# Designing a nanobody against a MoaD/ThiS family protein

The target is a MoaD/ThiS family protein from the TACK group.

Target sequence: MSRTETQQLGTEVIVRLIGVLASAAGNRELRLDTASIATVADLVRELLRTVNNPLFESYLVEAGTKDPRPNVIILLNEQDCNMFSGLNTRIEGTTVVTIIPVAHGG

Starting nanobody, numbered sequentially along its chain: QVQLVESGGALVQPGGSLRLSCAASGRISDIVLIRWYRQAPGKEREWVAYIVLRYDEPLYEDSVKGRFTISRDDARNTVYLQMNSLKPEDTAVYYCAALAYRGGLYPTYWGQGTQVTVSS

In silico complex, binder last:
Amino acid sequence: MSRTETQQLGTEVIVRLIGVLASAAGNRELRLDTASIATVADLVRELLRTVNNPLFESYLVEAGTKDPRPNVIILLNEQDCNMFSGLNTRIEGTTVVTIIPVAHGG
Amino acid sequence: QVQLVESGGALVQPGGSLRLSCAASGRISDIVLIRWYRQAPGKEREWVAYIVLRYDEPLYEDSVKGRFTISRDDARNTVYLQMNSLKPEDTAVYYCAALAYRGGLYPTYWGQGTQVTVSS
């Protein structure tokens, strides 16, 4: 919806951060434009760029690989769908993304 | 690896209350969250509420906010769903599910379900 030529500024990815992610980001919720976000991989890249905080990065992704899967669970629209899909899972339209740090100590 | 047993489903009148239980056993330290789903006849299963255990942080689907509350009893490894102001549209089989994390994998474990019927 929204503007035709622009990067769909009328649609947003709403990221809800749980626990230490929220503390490190300084926000429990972030709104990202969909312009550069087609997949979960794109979402992670854009989130790292937007927050721009090394502590947040260390909670979100594995060092070296920048892979989020060892560190967090990512839910799309609060449903169990795509939790085992790779980073190529598509994000379409306005989406609520909940990111949950996995427990340490195991 | 993780086993879940729901209980507490019953027939109740509109406006009534009911508490469901989800008792967990096995590798419970692997559990990241416990989620309640429901499935009404002829409908797809939908999420209702969940709790992120490490942070004791509950989340609720909009249609149940203010009516349903998740709580827990860690001594019994049990999560509860307190359902108040029940409506006929809450009639469904309720399932609990555990999303775990172990060794880079995110397995989901399901209970067998418990029937809730809201009817005069």
């Amino acid at each position: 919806m929204s503007r035709t030529e622009t990067q769909q500024l009328g649609t947003e990815v709403i990221v809800r951060l749980i626990g230490v992610l929220a503390s490190a980001a300084g926000n429990r919720e972030l709104r990202l434009d969909t312009a550069s976000i087609a997949t979960v991989a794109d979402l992670v890249r854009e989130l790292l760029r937007t927050v721009n905080n090394p502590l947040f990065e260390s909670y979100l992704v594995e060092a070296g690989t920048k892979d989020p899967r060892p560190n967090v669970i990512i839910l799309l629209n609060e449903q169990d769908c795509n939790m085992f899909s790779g980073l190529n899972t598509r994000i379409e339209g306005t989406t609520v993304v909940t990111i949950i740090p996995v427990a340490h100590g195991g | 690896q993780v086993q879940l047993v729901e209980s507490g489903g019953a027939l109740v009148q509109p406006g009534g209350s009911l508490r469901l239980s989800c008792a967990a056993s096995g590798r419970i330290s692997d559990i990241v969250l416990i989620r309640w789903y429901r499935q009404a006849p002829g409908k797809e299963r939908e999420w209702v509420a969940y709790i992120v255990l490490r942070y004791d942080e509950p989340l609720y689907e909009d249609s149940v906010k203010g009516r349903f509350t998740i709580s827990r009893d860690d001594a019994r490894n049990t999560v509860y769903l307190q359902m108040n102001s029940l409506k006929p549209e809450d009639t469904a089989v309720y399932y609990c599910a555990a999303l775990a994390y172990r060794g880079g994998l995110y397995p989901t474990y399901w209970g067998q379900g418990t029937q809730v019927t809201v009817s005069s």

Every structure and binding outcome here is computed rather than measured.

## Design 1

Binder Tyr101, in CDR3, touches target Val102 and hydrogen-bonds to the Pro70 backbone. Which way does binding move on changing tyrosine 101 to arginine?

Prediction: Neither way appreciably, so the starting design remains the running best. Arginine bonds to the target's Ala103 backbone, while binder Tyr37 loses its bond to target Asp80. Gains and losses may cancel.

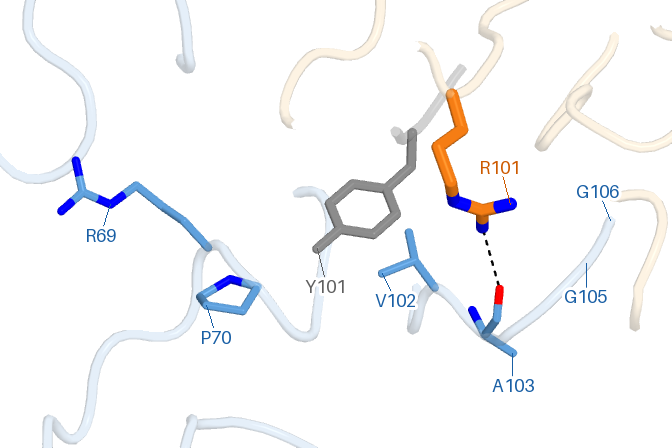
Tyrosine 101 (gray) to arginine (orange), with target residues in blue, including Pro70, Val102 and Ala103. Throughout, dashed lines are the polar contacts of just the one model drawn; only those that persist from model to model count as bonds in the text.

## Design 2

Take arginine 54 to glutamine, tyrosine 55 to alanine, leucine 59 to tryptophan and tyrosine 106 to phenylalanine. The originals contact, respectively, target Ala103; Gly19 and Pro101; Arg16; and Arg69, Val72, Ile73 and Phe84. Is this worth synthesizing for tighter binding?

Prediction: No, it probably binds far worse. No reliable complex emerges. Losing the ring at 55 may contribute.

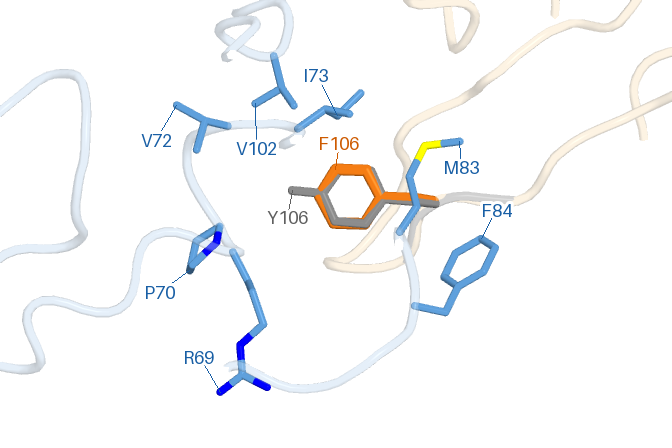
Tyrosine 106 to phenylalanine, overlaid on the earlier pose near target Arg69, Ile73 and Phe84.

## Design 3

Binder Leu33, in CDR1, only grazes target Ile100. Is leucine 33 to phenylalanine an upgrade?

Prediction: Yes, and it becomes the running best. Phe33 rests against target Leu75 and Ile100, probably filling hydrophobic space that leucine leaves open.

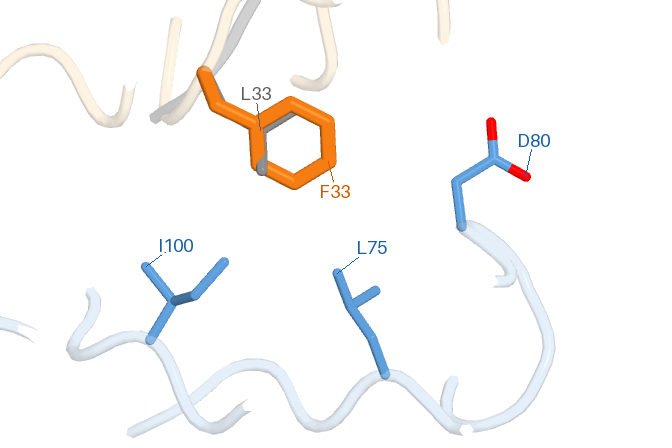
Leucine 33 to phenylalanine, beside target Leu75, Asp80 and Ile100.

## Design 4

Consider leucine 59 to threonine, tyrosine 101 to arginine and leucine 105 to proline. The first two originals touch target Ile18 and Val102; the third has no lasting contact. Will this bind worse?

Prediction: Yes, worse. Yet Thr59 hydrogen-bonds to target Arg16, Arg101 bonds to the target backbone at Arg69 and Val72, and Pro105 meets target Phe84. These contacts do not explain the decline.

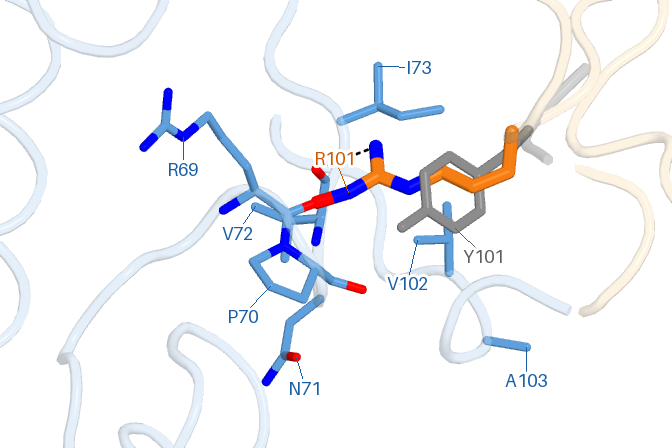
Tyrosine 101 to arginine, near target Arg69, Pro70, Val72 and Val102.

## Design 5

Try valine 32 to isoleucine, tyrosine 50 to glutamate, arginine 54 to tyrosine and tyrosine 106 to phenylalanine. The originals contact, in order, target Ile73; Glu78; Ala103; and Arg69 and Ile73. What happens to affinity?

Prediction: It falls sharply. The binder's placement becomes uncertain, perhaps partly because Glu50 would repel target Glu78.

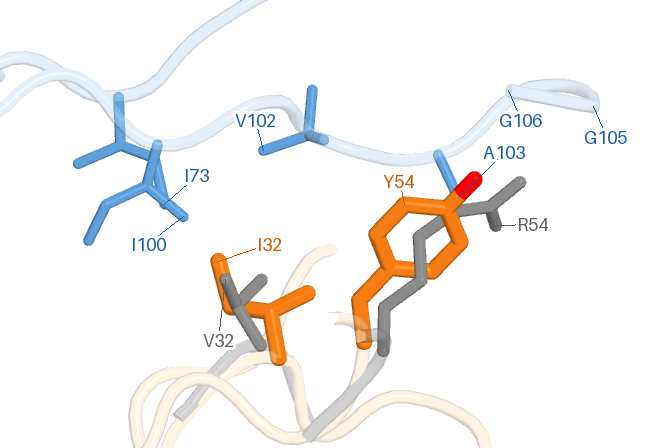
Arginine 54 to tyrosine and valine 32 to isoleucine, overlaid on the earlier pose near target Ile73 and Ala103.

## Design 6

Binder Arg35 forms a salt bridge with target Glu78, Tyr55 covers target Gly19, Val20 and Pro101, and Leu99 touches target Ile73. Which way does binding go with arginine 35 to threonine, tyrosine 55 to aspartate and leucine 99 to lysine?

Prediction: Steeply downward, with no dependable binding geometry. Removing a salt bridge while putting charges against nonpolar surfaces is probably costly.

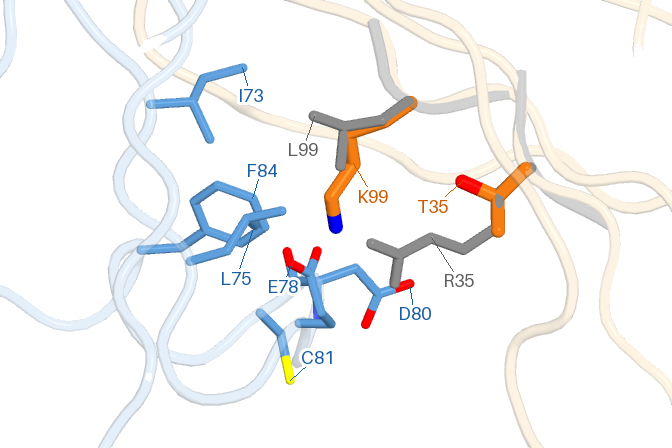
Leucine 99 to lysine and arginine 35 to threonine, overlaid on the earlier pose near target Ile73, Glu78 and Asp80.

## Design 7

Arginine 35 to leucine and tyrosine 50 to phenylalanine replace partners of target Glu78. With them come tyrosine 55 to leucine, at target Gly19, Val20 and Pro101, and tyrosine 106 to phenylalanine, at target Arg69 and Ile73. Is this worth making?

Prediction: No, binding is probably much weaker. The complex is unresolved, and neither Leu35 nor Phe50 has a side chain able to hydrogen-bond to target Glu78, a plausible cause.

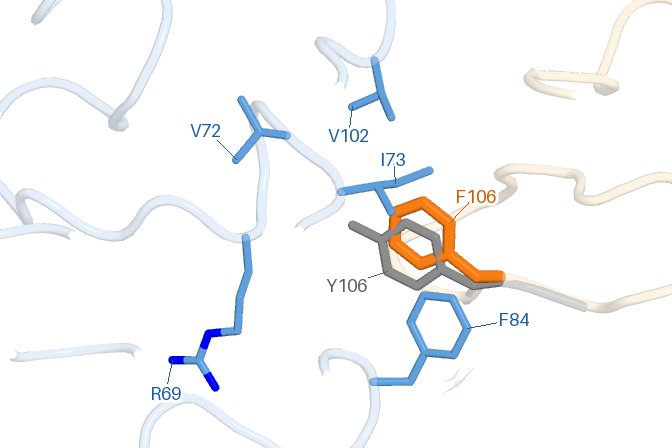
Tyrosine 106 to phenylalanine, overlaid on the earlier pose near target Arg69 and Ile73.

## Design 8

Binder Phe33 lies against target Leu75 and Ile100. Is phenylalanine 33 to tryptophan an upgrade?

Prediction: No, a large downgrade, without a trustworthy pose. The space seems to suit something bigger than leucine but smaller than tryptophan.

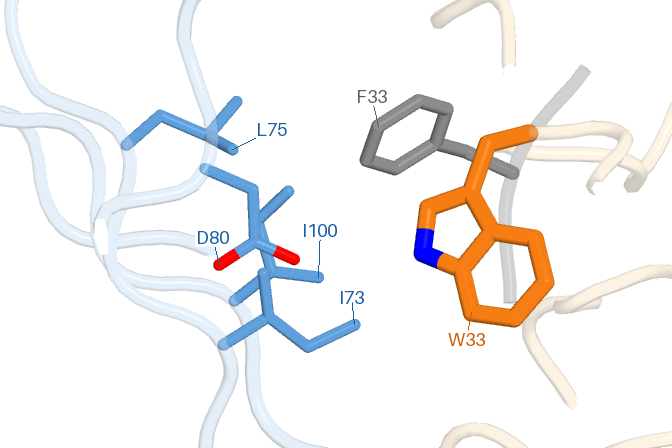
Phenylalanine 33 to tryptophan, beside target Ile73, Leu75 and Ile100.

## Design 9

Binder Val32, in CDR1, sits against target Ile73. Will valine 32 to tyrosine weaken binding?

Prediction: Yes, greatly. The binder finds no convincing fit, suggesting too little room for an aromatic ring.

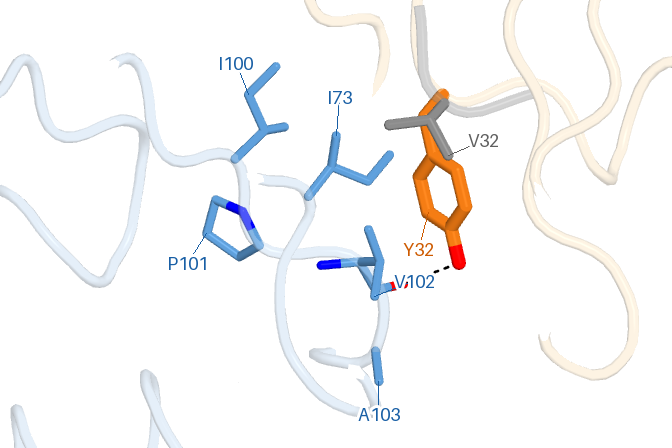
Valine 32 to tyrosine, near target Ile73, Ile100 and Val102.

## Design 10

Binder Arg54 touches target Ala103, Tyr106 contacts target Arg69 and Ile73, and binder Pro58 and Gly104 lack steady partners. What do arginine 54 to glutamate, proline 58 to glycine, glycine 104 to leucine and tyrosine 106 to threonine do to affinity?

Prediction: They leave it about unchanged and are not kept. Leu104 reaches target Phe84, possibly offsetting diminished contact at binder positions 54 and 106.

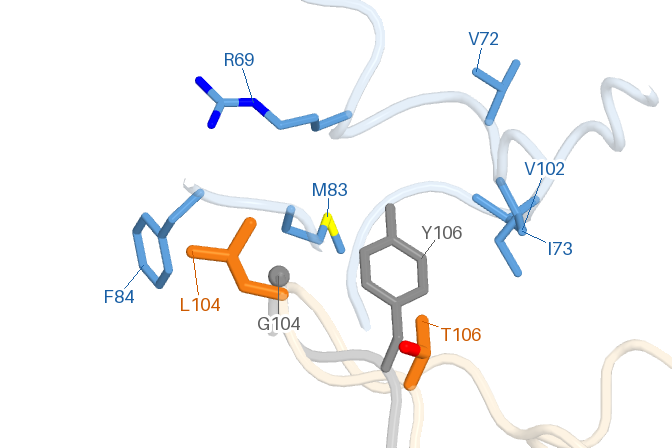
Tyrosine 106 to threonine and glycine 104 to leucine, near target Ile73 and Phe84.

## Design 11

Take tyrosine 50 to arginine, arginine 54 to serine, leucine 59 to phenylalanine and threonine 108 to lysine. The first three originals touch target Glu78, Ala103 and Ile18; the last has no regular partner. Which way does binding shift?

Prediction: Downward. Arg50 and Lys108 form salt bridges with target Glu78 and Asp80, but CDR2 loses contacts with target Ile18, Gly19, Val20 and Ala103. That loosening may outweigh the charge pairing.

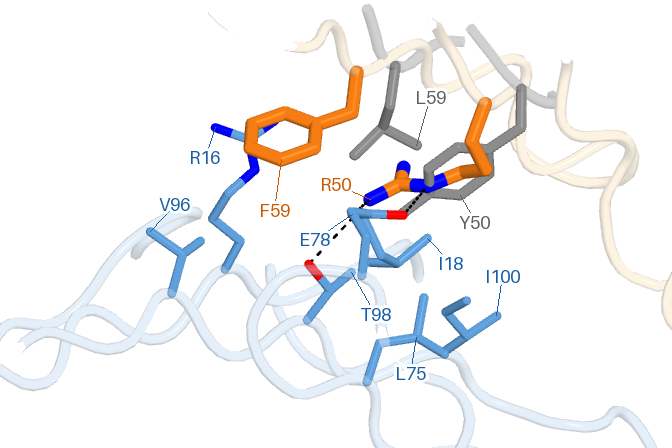
Tyrosine 50 to arginine and leucine 59 to phenylalanine, near target Arg16, Ile18, Glu78 and Thr98.

## Design 12

Consider phenylalanine 33 to leucine, tyrosine 50 to leucine, glutamate 57 to leucine and tyrosine 106 to isoleucine. The originals contact, respectively, target Leu75 and Ile100; Glu78; Ile18, Gly19 and Arg28; and Arg69 and Ile73. Does this merit synthesis?

Prediction: No, it probably binds far worse. No clear pose emerges, plausibly because aromatic packing and polar bonds go together.

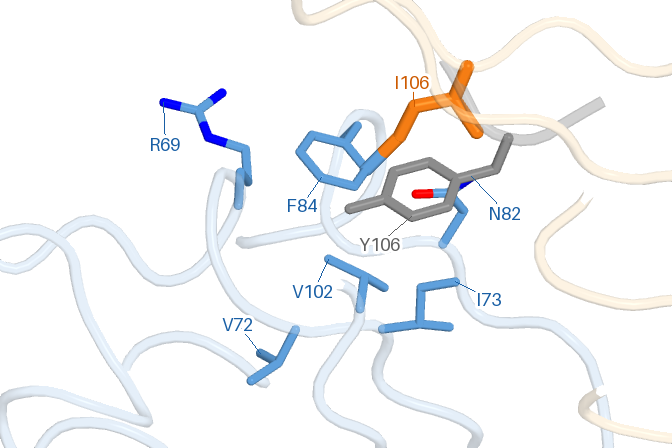
Tyrosine 106 to isoleucine, near target Arg69, Ile73 and Phe84.

## Design 13

Try arginine 54 to glutamate, tyrosine 55 to phenylalanine, tyrosine 101 to arginine and tyrosine 106 to threonine. The originals contact, in order, target Ala103; Gly19, Val20 and Pro101; Val102; and Arg69 and Ile73. Is this an upgrade?

Prediction: Yes, and all four join the running best. Phe55 still covers target Gly19 and Pro101, while Arg101 takes over the bond to target Arg69's backbone. The smaller Thr106 may make room for arginine, though no substitution can be credited alone.

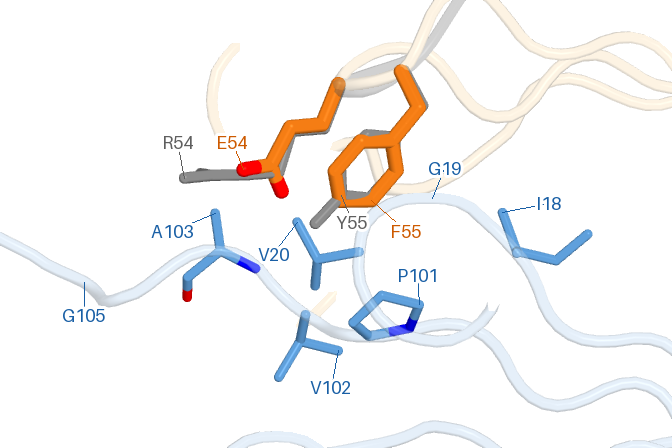
Tyrosine 55 to phenylalanine and arginine 54 to glutamate, near target Gly19, Pro101 and Ala103.

## Design 14

Binder Glu57 touches target Ile18, bonds to the Gly19 backbone and pairs with Arg28. Will glutamate 57 to glutamine bind worse?

Prediction: No, about equally, so glutamate stays. Glutamine loses only the salt bridge, which apparently contributes little.

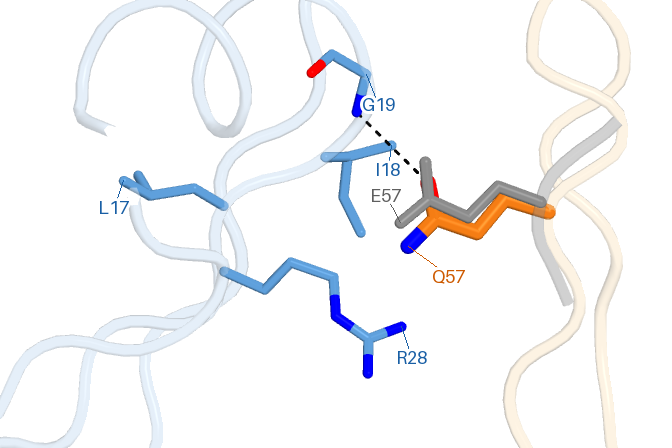
Glutamate 57 to glutamine, beside target Ile18, Gly19 and Arg28.

## Design 15

Binder Phe33 meets target Leu75 and Ile100, Glu54 skims target Pro101 and Ala103, Leu99 brushes target Ile73 and Asp80, and binder Pro107 has no steady partner. How do phenylalanine 33 to leucine, glutamate 54 to glutamine, leucine 99 to methionine and proline 107 to glutamate affect affinity?

Prediction: They lower it. Met99 meets target Asp80, but Leu33 only grazes target Ile100. Given design 3, the missing ring is the likeliest cause.

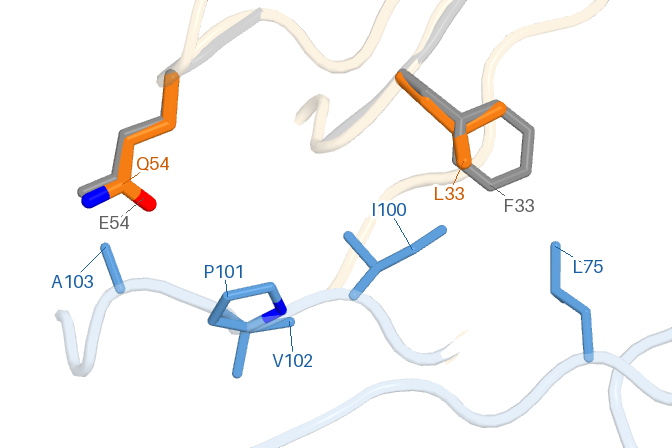
Glutamate 54 to glutamine and phenylalanine 33 to leucine, near target Leu75, Ile100 and Ala103.

## Design 16

Proline 58 to threonine, leucine 105 to proline and proline 107 to glutamate all replace residues without lasting target contact. Which way does binding move?

Prediction: Upward, and all three enter the running best. Pro105 meets target Phe84, Arg101 adds contacts with target Val72 and Ile73, and Phe55 reaches target Val20. Relocating a proline may reshape CDR3 favorably, though Pro105 also appears in the weaker design 4.

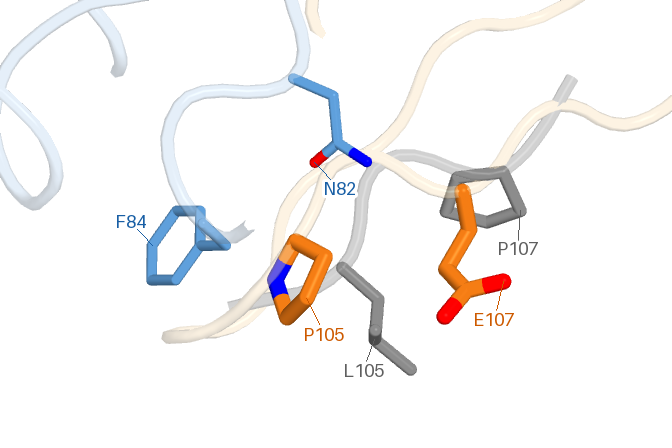
Leucine 105 to proline and proline 107 to glutamate, near target Asn82 and Phe84.

## Design 17

Take tyrosine 50 to threonine, phenylalanine 55 to arginine, proline 105 to tryptophan and threonine 106 to arginine. The originals contact, respectively, target Glu78; Gly19, Val20 and Pro101; Phe84; and Asp80. Is this worth synthesizing?

Prediction: No, it probably binds much more weakly. With no reliable structure, lost CDR2 rings and crowding in CDR3 are both possible explanations.

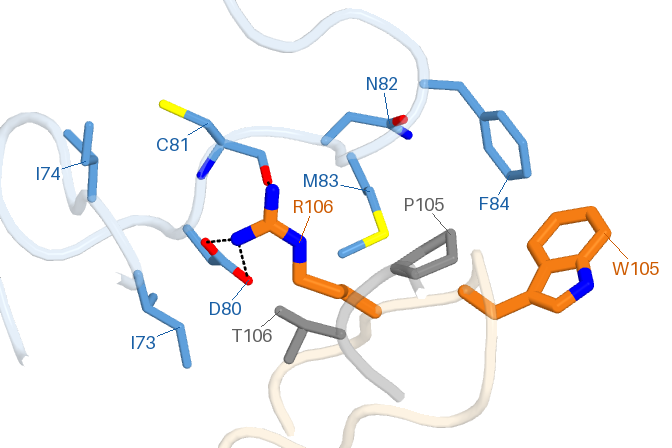
Threonine 106 to arginine and proline 105 to tryptophan, overlaid on the earlier pose near target Asp80 and Phe84.

## Design 18

Binder Phe55 covers target Gly19, Val20 and Pro101, Leu59 touches target Arg16 and Ile18, and Gly104 brushes target Phe84. Are phenylalanine 55 to serine, leucine 59 to tryptophan and glycine 104 to tyrosine an upgrade?

Prediction: No, a large downgrade. Ser55 only skims target Ile18. Tyr104 reaches target Arg69, but CDR3 loses contacts with target Ile73, Asp80 and Phe84. Both loops probably fit less well.

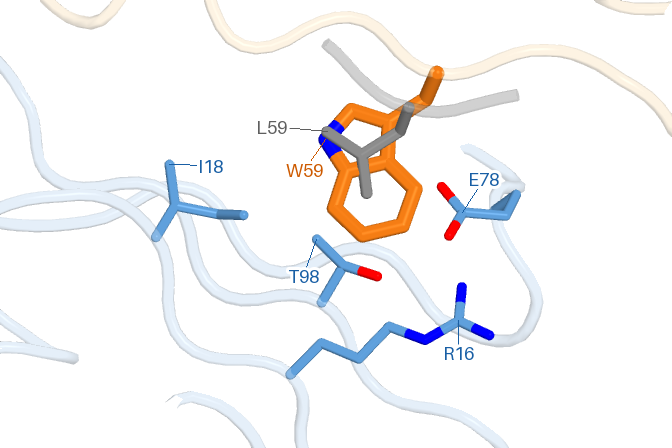
Leucine 59 to tryptophan, near target Arg16, Ile18 and Glu78.

## The overall best

Design 16 is predicted to bind far better than the start. It carries Phe33, Glu54, Phe55, Thr58, Arg101, Pro105, Thr106 and Glu107.

Final sequence: QVQLVESGGALVQPGGSLRLSCAASGRISDIVFIRWYRQAPGKEREWVAYIVLEFDETLYEDSVKGRFTISRDDARNTVYLQMNSLKPEDTAVYYCAALARRGGPTETYWGQGTQVTVSS

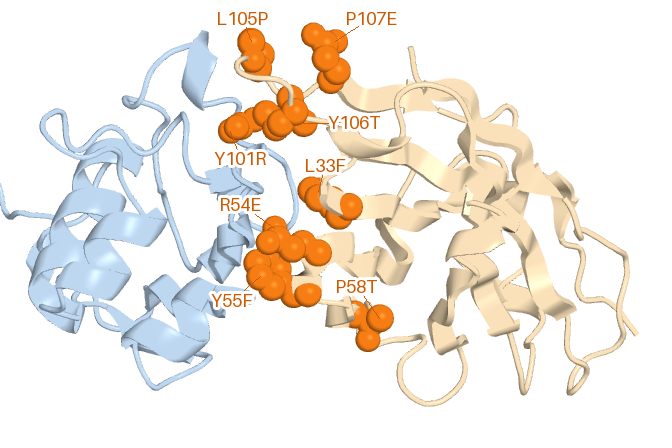
The final complex, with the target pale blue, the binder pale orange and substituted side chains as orange spheres.

## What this target wants

The predictions favor closely fitted hydrophobic residues against target Ile73, Leu75 and Ile100: valine at binder position 32 and phenylalanine at 33. Tyrosine at 32 and tryptophan at 33 appear too large.

They also favor keeping the hydrogen-bond donors Arg35 and Tyr50 facing target Glu78, and an aromatic ring at binder position 55 over target Gly19 and Pro101, although these positions change only in combinations. Binder Val52 and Leu59 cover target Ile18, and position 57 accepts glutamate or glutamine.

In CDR3, the favored combination sets Arg101 against the target backbone at Arg69 and Val72, Pro105 against target Phe84 and the small, polar Thr106 beside target Asp80. The predictions argue against stripping the CDR2 rings, or gaining salt bridges at the expense of existing packing.